Target, a DUF3310 domain-containing protein: MATVKSDGGSTSYYNIPEYATDLQDLIEYKRMEFGIGNIFKACYRFGGKDGTSKRYDLNKIIFFAKRELARMDRDEDAVISP

Starting antibody Fv, heavy and light variable domains: VH: EVKLEESGGGLVQPGGSLKLSCAASGFTFSDYDMSWVRQTPDKRLELVAATEDDGSNTYYPDSVKGRFTISRDRAKNTLYLQMSSLKSEDTAMYYCTRHNWDVPGTLDYWGQGTLVTVSA VL: DIVMTQSQKFMSTSVGDRVTVTCKASQNIRDFLAWYQQKPGQSPKGLIYSATTRESGVPDRFIGSGSGTDFTLTISNVQSGDLAEYFCQQSLEDTWTFGAGTKLELK

In silico complex, binder last:
């Protein structure tokens, strides 16, 4: 399969580096924090792994997304303070 | 019914290593995130390590990062903590803990603990 | 790190009383708060999660309340089995932090 190269288009941030051989490589490449990494893995394995329910993965995604929003709200409050 | 049994604690000199084990039973081990939490002699509780249900993602606070490794063997229903470069401040009771199924980061069951003592 | 402060290290009570344990977070943690109970000589066990929701099997006389930075655990009709140490914990950050504990004792 030919290597996909981006010629500087608006979608270059969707690049998969040529060295990436597993999902953890992508998490590290994008520098995902633990919570966002958990969301990404839950999306990736969704419906494709025995023993893990789709509902469990959705609950995990919802939990970490809500937590991330709470962390962002706190950070925005701190930045706004003079 | 839910049972977490830790083992592998003991007395070790500074700079030494230990591997803790936690045998899990009474629940579907592979469906749960797990953590190690320690209680120091002054009764304070501290997170040591956390791992996802399939072991694919882990978290360590700075105090142990690079020295401790959490892992799990899904076939043996066992959680591990490999500890190296041990310091006197690592002296504590180490608990294997299970996350609440709905709310990761809250710990519904704790084992009985295994004591680690680091002294010269 | 988020500091969890339990300002009362010891609280004296009598069987049948109502007692309130307090916990304060150094930052807004919304409802990402849990409470744990540790009886003498035992390991901790989960009591409350999401600030107000009881774990399975926890009597309804244990009431968690609060959000943001100020949280309470109220125990109504205290029983001898409730004489224990109580810890709060935040789970908003990946490094969870615990309060130093509040030990409930008989008068």
């Amino acid at each position: 399969m030919a290597t996909v190269k981006s010629d500087g288009g608006s979608t270059s941030y969707y690049n998969i580096p040529e060295y990436a051989t597993d999902l953890q490589d992508l998490i590290e490449y994008k520098r995902m924090e633990f919570g966002i990494g958990n969301i990404f893995k839950a999306c990736y394995r969704f419906g494709g792994k025995d023993g893990t329910s789709k509902r469990y993965d959705l609950n995990k995604i919802i939990f970490f997304a809500k937590r991330e929003l709470a962390r962002m709200d706190r950070d925005e409050d701190a930045v706004i303070s003079p | 019914e839910v049972k977490l049994e830790e083992s592998g604690g003991g007395l070790v000199q500074p700079g030494g290593s230990l591997k803790l084990s936690c045998a899990a039973s009474g629940f579907t081990f592979s469906d749960y995130d797990m953590s190690w939490v320690r209680q120091t002699p002054d009764k304070r509780l501290e997170l040591v390590a956390a791992t996802e249900d399939d072991g694919s993602n882990t978290y360590y606070p700075d105090s142990v990062k690079g020295r401790f490794t959490i892992s799990r063997d899904r076939a043996k229903n066992t959680l591990y903590l490999q500890m190296s470069s041990l310091k006197s401040e690592d002296t504590a009771m180490y608990y294997c803990t299970r996350h609440n199924w709905d709310v990761p980061g809250t710990l519904d069951y704790w084992g009985q603990g295994t004591l680690v003592t680091v002294s010269a | 790190d988020i500091v969890m402060t339990q300002s009362q290290k010891f609280m004296s009570t009598s069987v049948g009383d109502r007692v309130t344990v307090t916990c304060k977070a150094s930052q807004n943690i919304r409802d990402f708060l849990a409470w744990y109970q540790q009886k003498p000589g035992q390991s901790p066990k989960g009591l409350i999660y999401s600030a107000t929701t009881r774990e399975s099997g926890v009597p309804d006389r244990f009431i968690g309340s609060g959000s943001g930075t100020d949280f309470t655990l109220t125990i109504s009709n205290v029983q001898s089995g409730d004489l224990a140490e109580y810890f709060c914990q935040q789970s908003l950050e990946d490094t969870w932090t615990f309060g130093a504990g509040t030990k409930l004792e008989l008068k």

The site is largely helical and rich in basic residues. The heavy chain meets the target's Lys41, Arg45 and Lys60 with acidic side chains and rests against Phe34, Tyr56 and Phe63, while the light chain faces Arg67, Ala70, Arg71 and Arg74. Numbering is sequential along each chain. Below, antibody residues are marked heavy or light, and unmarked residues belong to the target.

All structures are computed, and every statement about binding rests on a prediction of the interface, not a measurement. Each candidate is made from the incumbent, the best design so far, and compared with it.

The first candidate carries heavy W101Y, at a CDR-H3 tryptophan that packs against Tyr56. Predicted affinity is essentially unchanged, and the starting design stays. The tyrosine also lies against Tyr56, suggesting that either ring serves, although the light chain loses a hydrogen bond to Arg67 and a salt bridge to Arg71.

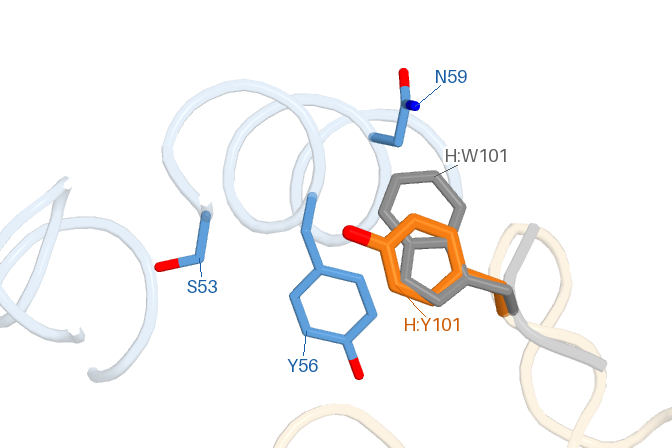
Heavy W101Y near Ser53, Tyr56 and Asn59, with the old side chain in gray, the new one in orange and target residues in blue. Only one of the repeated predictions is pictured each time, with dashes for its possible hydrogen bonds; the text goes by what most predictions agree on, which may be fewer bonds.

Heavy D102T is next paired with light D94A. The heavy aspartate only grazes Asn59, whereas the light one contacts Phe34 and forms a salt bridge with Arg67. This candidate ranks lower. Its pose is too uncertain to interpret, so the cost cannot be traced to particular contacts or to either mutation.

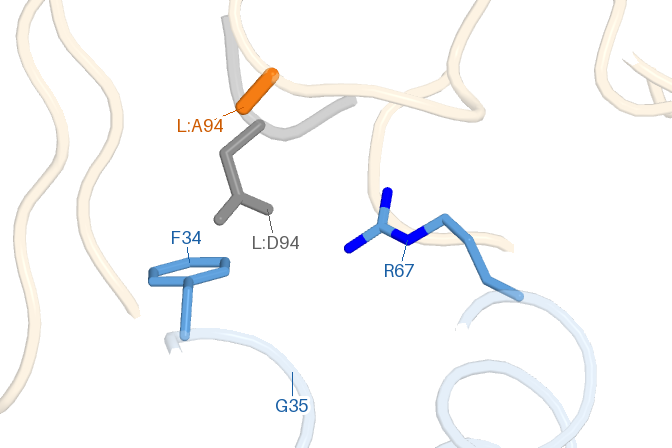
Light D94A with Phe34, Gly35 and Arg67.

Heavy D53E, heavy V103L and light R30G together alter an aspartate that pairs with Arg45 and touches Tyr56, a valine on Phe63, and an arginine on Ala70. The ranking barely moves, and none is kept. The longer glutamate reaches Arg45, Lys49 and Lys60, the leucine stays on Phe63, and the glycine makes no lasting contact. Heavy Glu52 and heavy Asp54 each lose a salt bridge, so the acids may simply be trading partners.

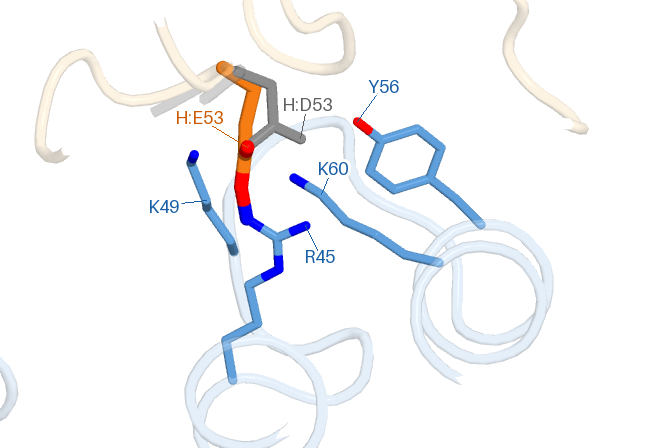
Heavy D53E with Arg45, Lys49, Tyr56 and Lys60.

Heavy N57L replaces a CDR-H2 asparagine that lies against Phe34 and Lys41 and hydrogen-bonds to Asn38 and the Phe34 backbone. The mutation is predicted to stabilize the complex, and this candidate becomes the incumbent. Leucine gives up the hydrogen bonds but packs against Ile27, Phe34, Gly37, Asn38 and Lys41. Covering this partly nonpolar patch, where the lack of a side chain at Gly37 leaves room, is probably worth more than polar bonds that compete with water.

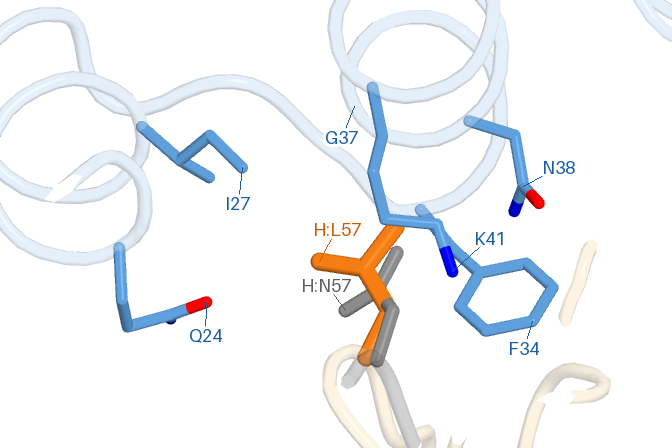
Heavy N57L with Gln24, Ile27, Phe34, Gly37, Asn38 and Lys41.

The following candidate combines heavy L57N, which takes the leucine off that patch, with heavy D102G, at an aspartate that now has a backbone hydrogen bond with Asn59. Predicted affinity decreases sharply. The asparagine packs only on Phe34, and the glycine merely brushes Tyr56, Asn59 and Phe63. Lost leucine packing is a likely cause, and the glycine may add to it by loosening CDR-H3.

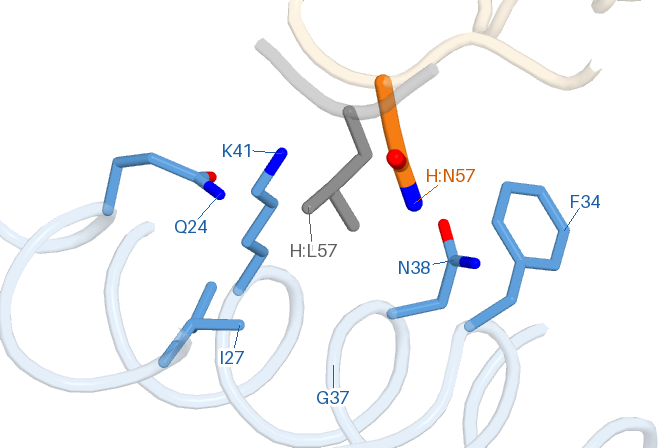
Heavy L57N with Gln24, Ile27, Phe34, Gly37, Asn38 and Lys41.

Light R30G and light D94A shorten two charged side chains. In the incumbent, the arginine touches Ala70 and pairs with Asp73, and the aspartate touches Phe34 and pairs with Arg67 while sitting near the like-charged Glu33. The combination is predicted to destabilize the complex. Neither replacement holds a steady contact, and losing both salt bridges plausibly outweighs any relief of repulsion from Glu33.

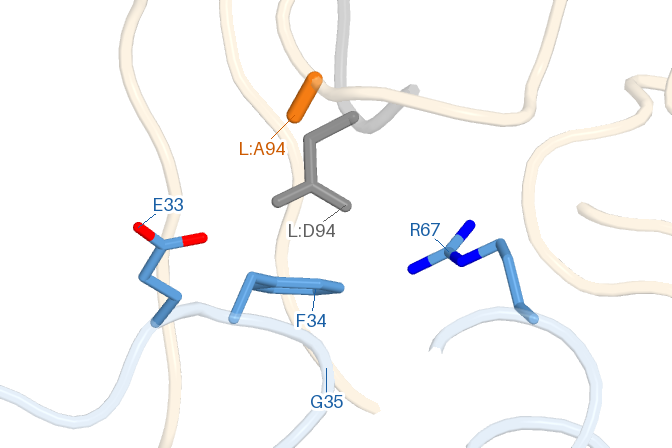
Light D94A with Glu33, Phe34, Gly35 and Arg67.

Heavy E52M accompanies heavy D102G in the next candidate. The glutamate currently forms salt bridges with Lys41, Arg45 and Lys60, and the aspartate bonds to Asn59. The result ranks below the incumbent. Methionine still packs on Lys41 but cannot balance the surrounding positive charge, and the glycine again lacks the Asn59 bond. Either loss could be responsible.

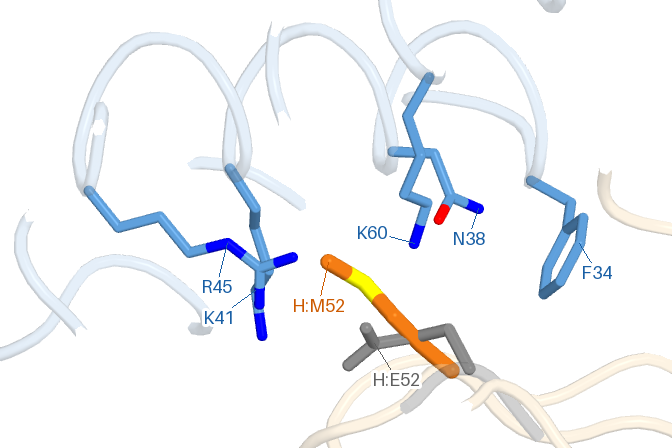
Heavy E52M with Phe34, Asn38, Lys41, Arg45 and Lys60.

Heavy E52D, heavy W101Y and light R30Y change that same glutamate, the tryptophan on Tyr56, and the arginine that contacts Ala70 and Asp73. Predicted affinity increases, and all three are carried forward. The shorter acid keeps only the Lys41 salt bridge, and heavy Tyr101 remains on Tyr56. Light Tyr30 packs against Ala70 and Arg74 and hydrogen-bonds to the Arg74 backbone. A neutral ring may suit this arginine-rich helix better than another positive charge, but no candidate isolates that mutation.

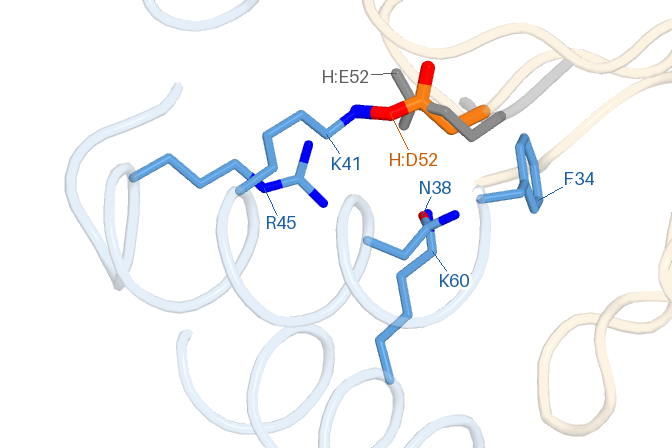
Heavy E52D with Phe34, Asn38, Lys41, Arg45 and Lys60.

Light D94Y, made alone, replaces the aspartate that pairs with Arg67 and lies close to Glu33. It ranks lower. The tyrosine packs on Phe34, but this apparently does not repay the lost salt bridge, a reading consistent with both candidates that had alanine here.

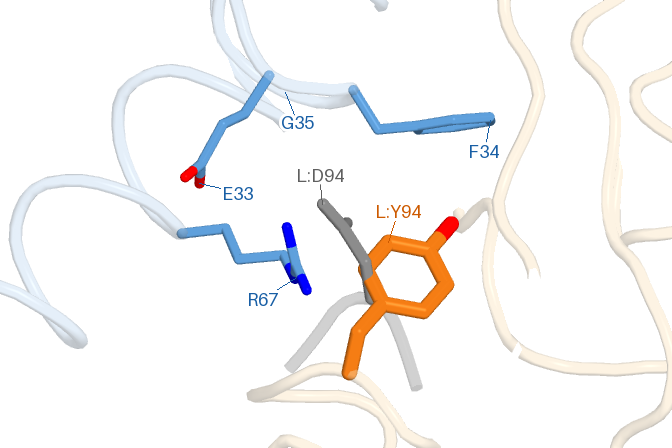
Light D94Y with Glu33, Phe34, Gly35 and Arg67.

Three conservative mutations follow: heavy D52E at the acid paired with Lys41, heavy L57I on the patch around Gly37, and light F32Y at a ring that contacts Phe63, Arg67 and Ala70. Predicted affinity holds about level, leaving the incumbent in place. Glutamate keeps the salt bridge, and isoleucine covers the same residues as leucine. The tyrosine gains a hydrogen bond to the Arg67 backbone but leaves Ala70, while heavy Ser56 loses its bond to Lys41. These positions seem to tolerate close chemical relatives.

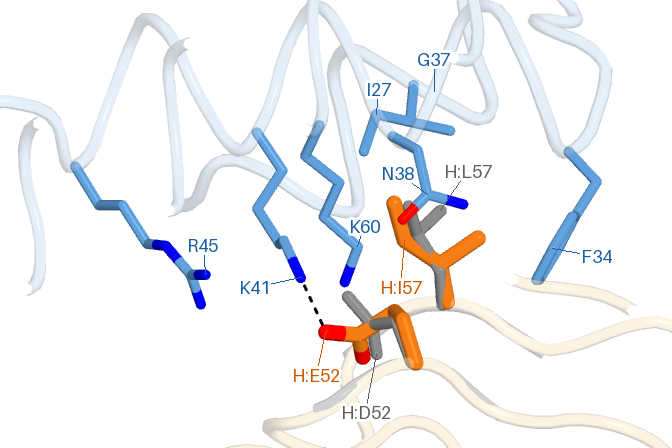
Heavy L57I and heavy D52E with Ile27, Phe34, Gly37, Asn38, Lys41, Arg45 and Lys60.

Heavy T58S, at a threonine scarcely touching Phe34, comes with light S91G and light E93R in CDR-L3. There the serine makes a backbone hydrogen bond with Arg67, and the glutamate pairs with Arg71 and Arg74. The set is predicted to destabilize the complex severely. The new arginine finds Asp75 but sits against the like-charged Arg71, the glycine loses the Arg67 bond, and light Tyr30 lets go of Arg74. Heavy Ser58 remains peripheral. Charge reversal is the likeliest cause, though it is not tested separately.

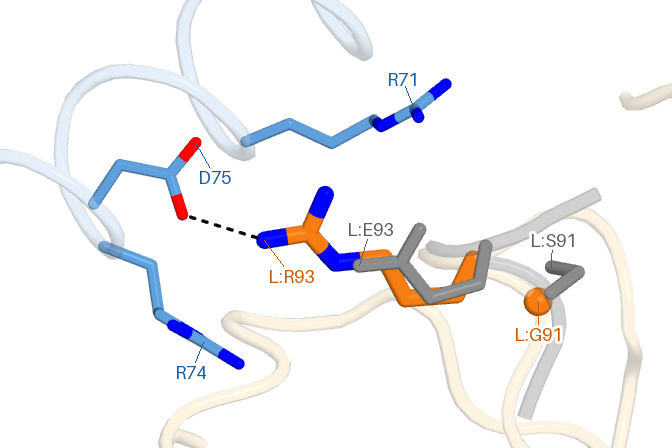
Light E93R and light S91G with Arg71, Arg74 and Asp75.

Heavy V103A and heavy P104G trim two CDR-H3 residues, both packed against Phe63 and the proline also against Phe64. This candidate ranks higher and becomes the incumbent. The mutated residues do not explain the gain directly, since the alanine has no steady contact and the glycine hardly reaches Phe63. Instead, CDR-H1 forms new contacts with Ser53 and Tyr56, and heavy Tyr101 now packs against Tyr56, Asn59, Lys60, Phe63 and Phe64. Despite some lost polar contacts, a less bulky, more flexible loop may let the heavy chain settle more favorably.

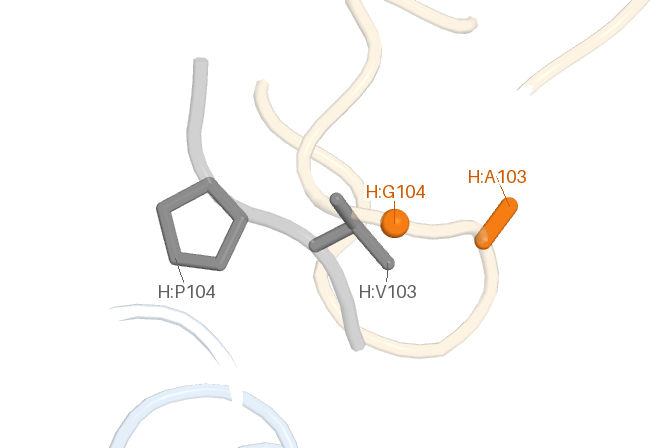
Heavy P104G and heavy V103A, with the old binder laid onto the new pose and no target residue close enough to be drawn.

On this background, heavy D52M and heavy D102G remove the acid paired with Lys41 and the aspartate hydrogen-bonded to Asn59. Predicted affinity decreases. Methionine retains only packing on Lys41, and glycine is left barely in reach of Asn59. The two lost polar interactions probably account for the decline, but their shares remain unresolved.

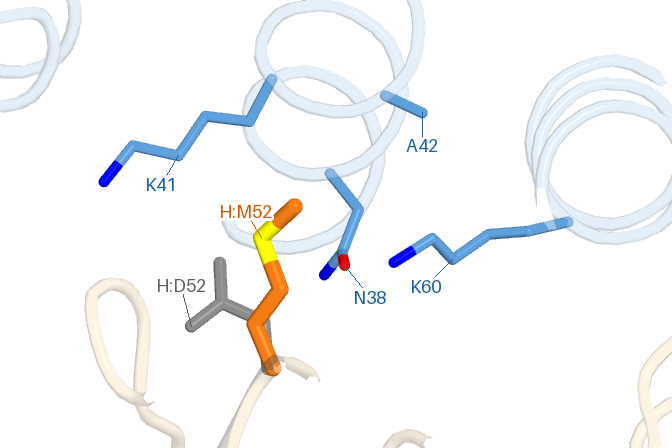
Heavy D52M with Asn38, Lys41, Ala42 and Lys60.

Light T53K changes a CDR-L2 threonine that has no persistent contact with the target. The candidate ranks alongside the incumbent and is not adopted. The lysine makes no lasting contact either, so the position probably lies outside the interface.

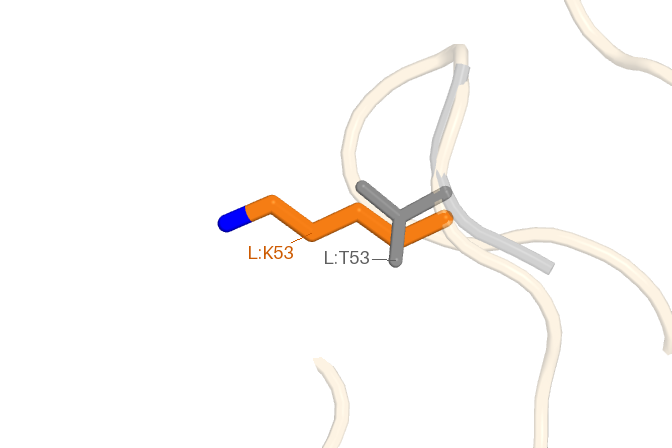
Light T53K, with no target residue close enough to be drawn.

Heavy D33L, heavy D52I and heavy Y59R replace the acids paired with Lys60 and Lys41, respectively, and a tyrosine resting on Phe34. Together they are predicted to destabilize the complex. Leucine and isoleucine pack against Phe34, Asn38 and their respective lysines, and the arginine pairs with Glu33 while still touching Phe34. These contacts apparently cannot make up for two lost salt bridges, particularly as heavy Asp53 also loses Lys49 and heavy Leu57 loses Asn38.

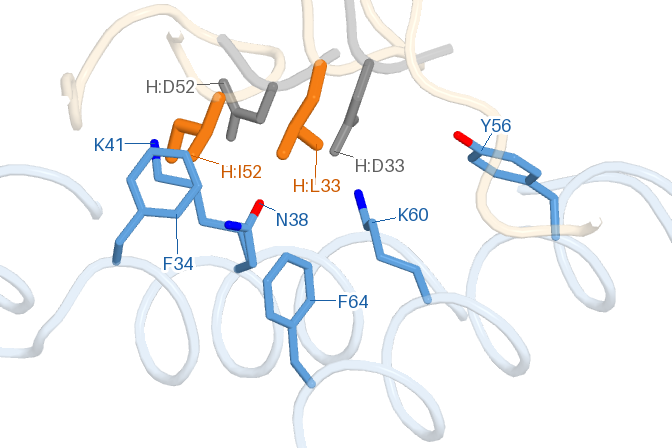
Heavy D33L and heavy D52I with Phe34, Asn38, Lys41, Tyr56, Lys60 and Phe64.

The best design overall carries heavy E52D, N57L, W101Y, V103A and P104G, together with light R30Y. It ranks far above the starting design, and its predicted interface is of moderate confidence.

Final sequence: VH: EVKLEESGGGLVQPGGSLKLSCAASGFTFSDYDMSWVRQTPDKRLELVAATDDDGSLTYYPDSVKGRFTISRDRAKNTLYLQMSSLKSEDTAMYYCTRHNYDAGGTLDYWGQGTLVTVSA VL: DIVMTQSQKFMSTSVGDRVTVTCKASQNIYDFLAWYQQKPGQSPKGLIYSATTRESGVPDRFIGSGSGTDFTLTISNVQSGDLAEYFCQQSLEDTWTFGAGTKLELK

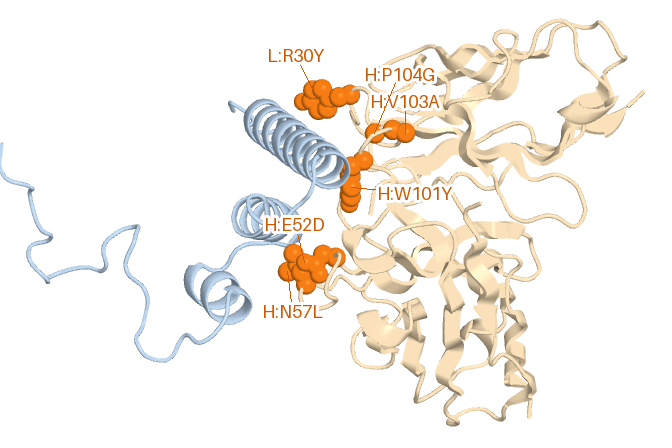
The whole final complex, with the target in pale blue, the binder in pale orange and side chains that differ from the start as orange spheres.

For this target, the predictions favor acids facing the basic residues: heavy Asp33 at Lys60, aspartate or glutamate at heavy 52 against Lys41, heavy Asp53 at Arg45 and Lys49, light Glu93 at Arg71 and Arg74, and light Asp94 at Arg67. They also favor a branched hydrophobic side chain at heavy 57, over Phe34 and Gly37, and aromatic rings at heavy 101 and light 32, around Tyr56 and Phe63. Tyrosine at light 30, small residues at heavy 103 and 104, and aspartate at heavy 102 beside Asn59 are supported only through combined mutations. The changes to avoid, by the same predictions, are exchanging the paired acids for nonpolar or aromatic residues, returning heavy 57 to asparagine, and placing a positive charge opposite Arg71.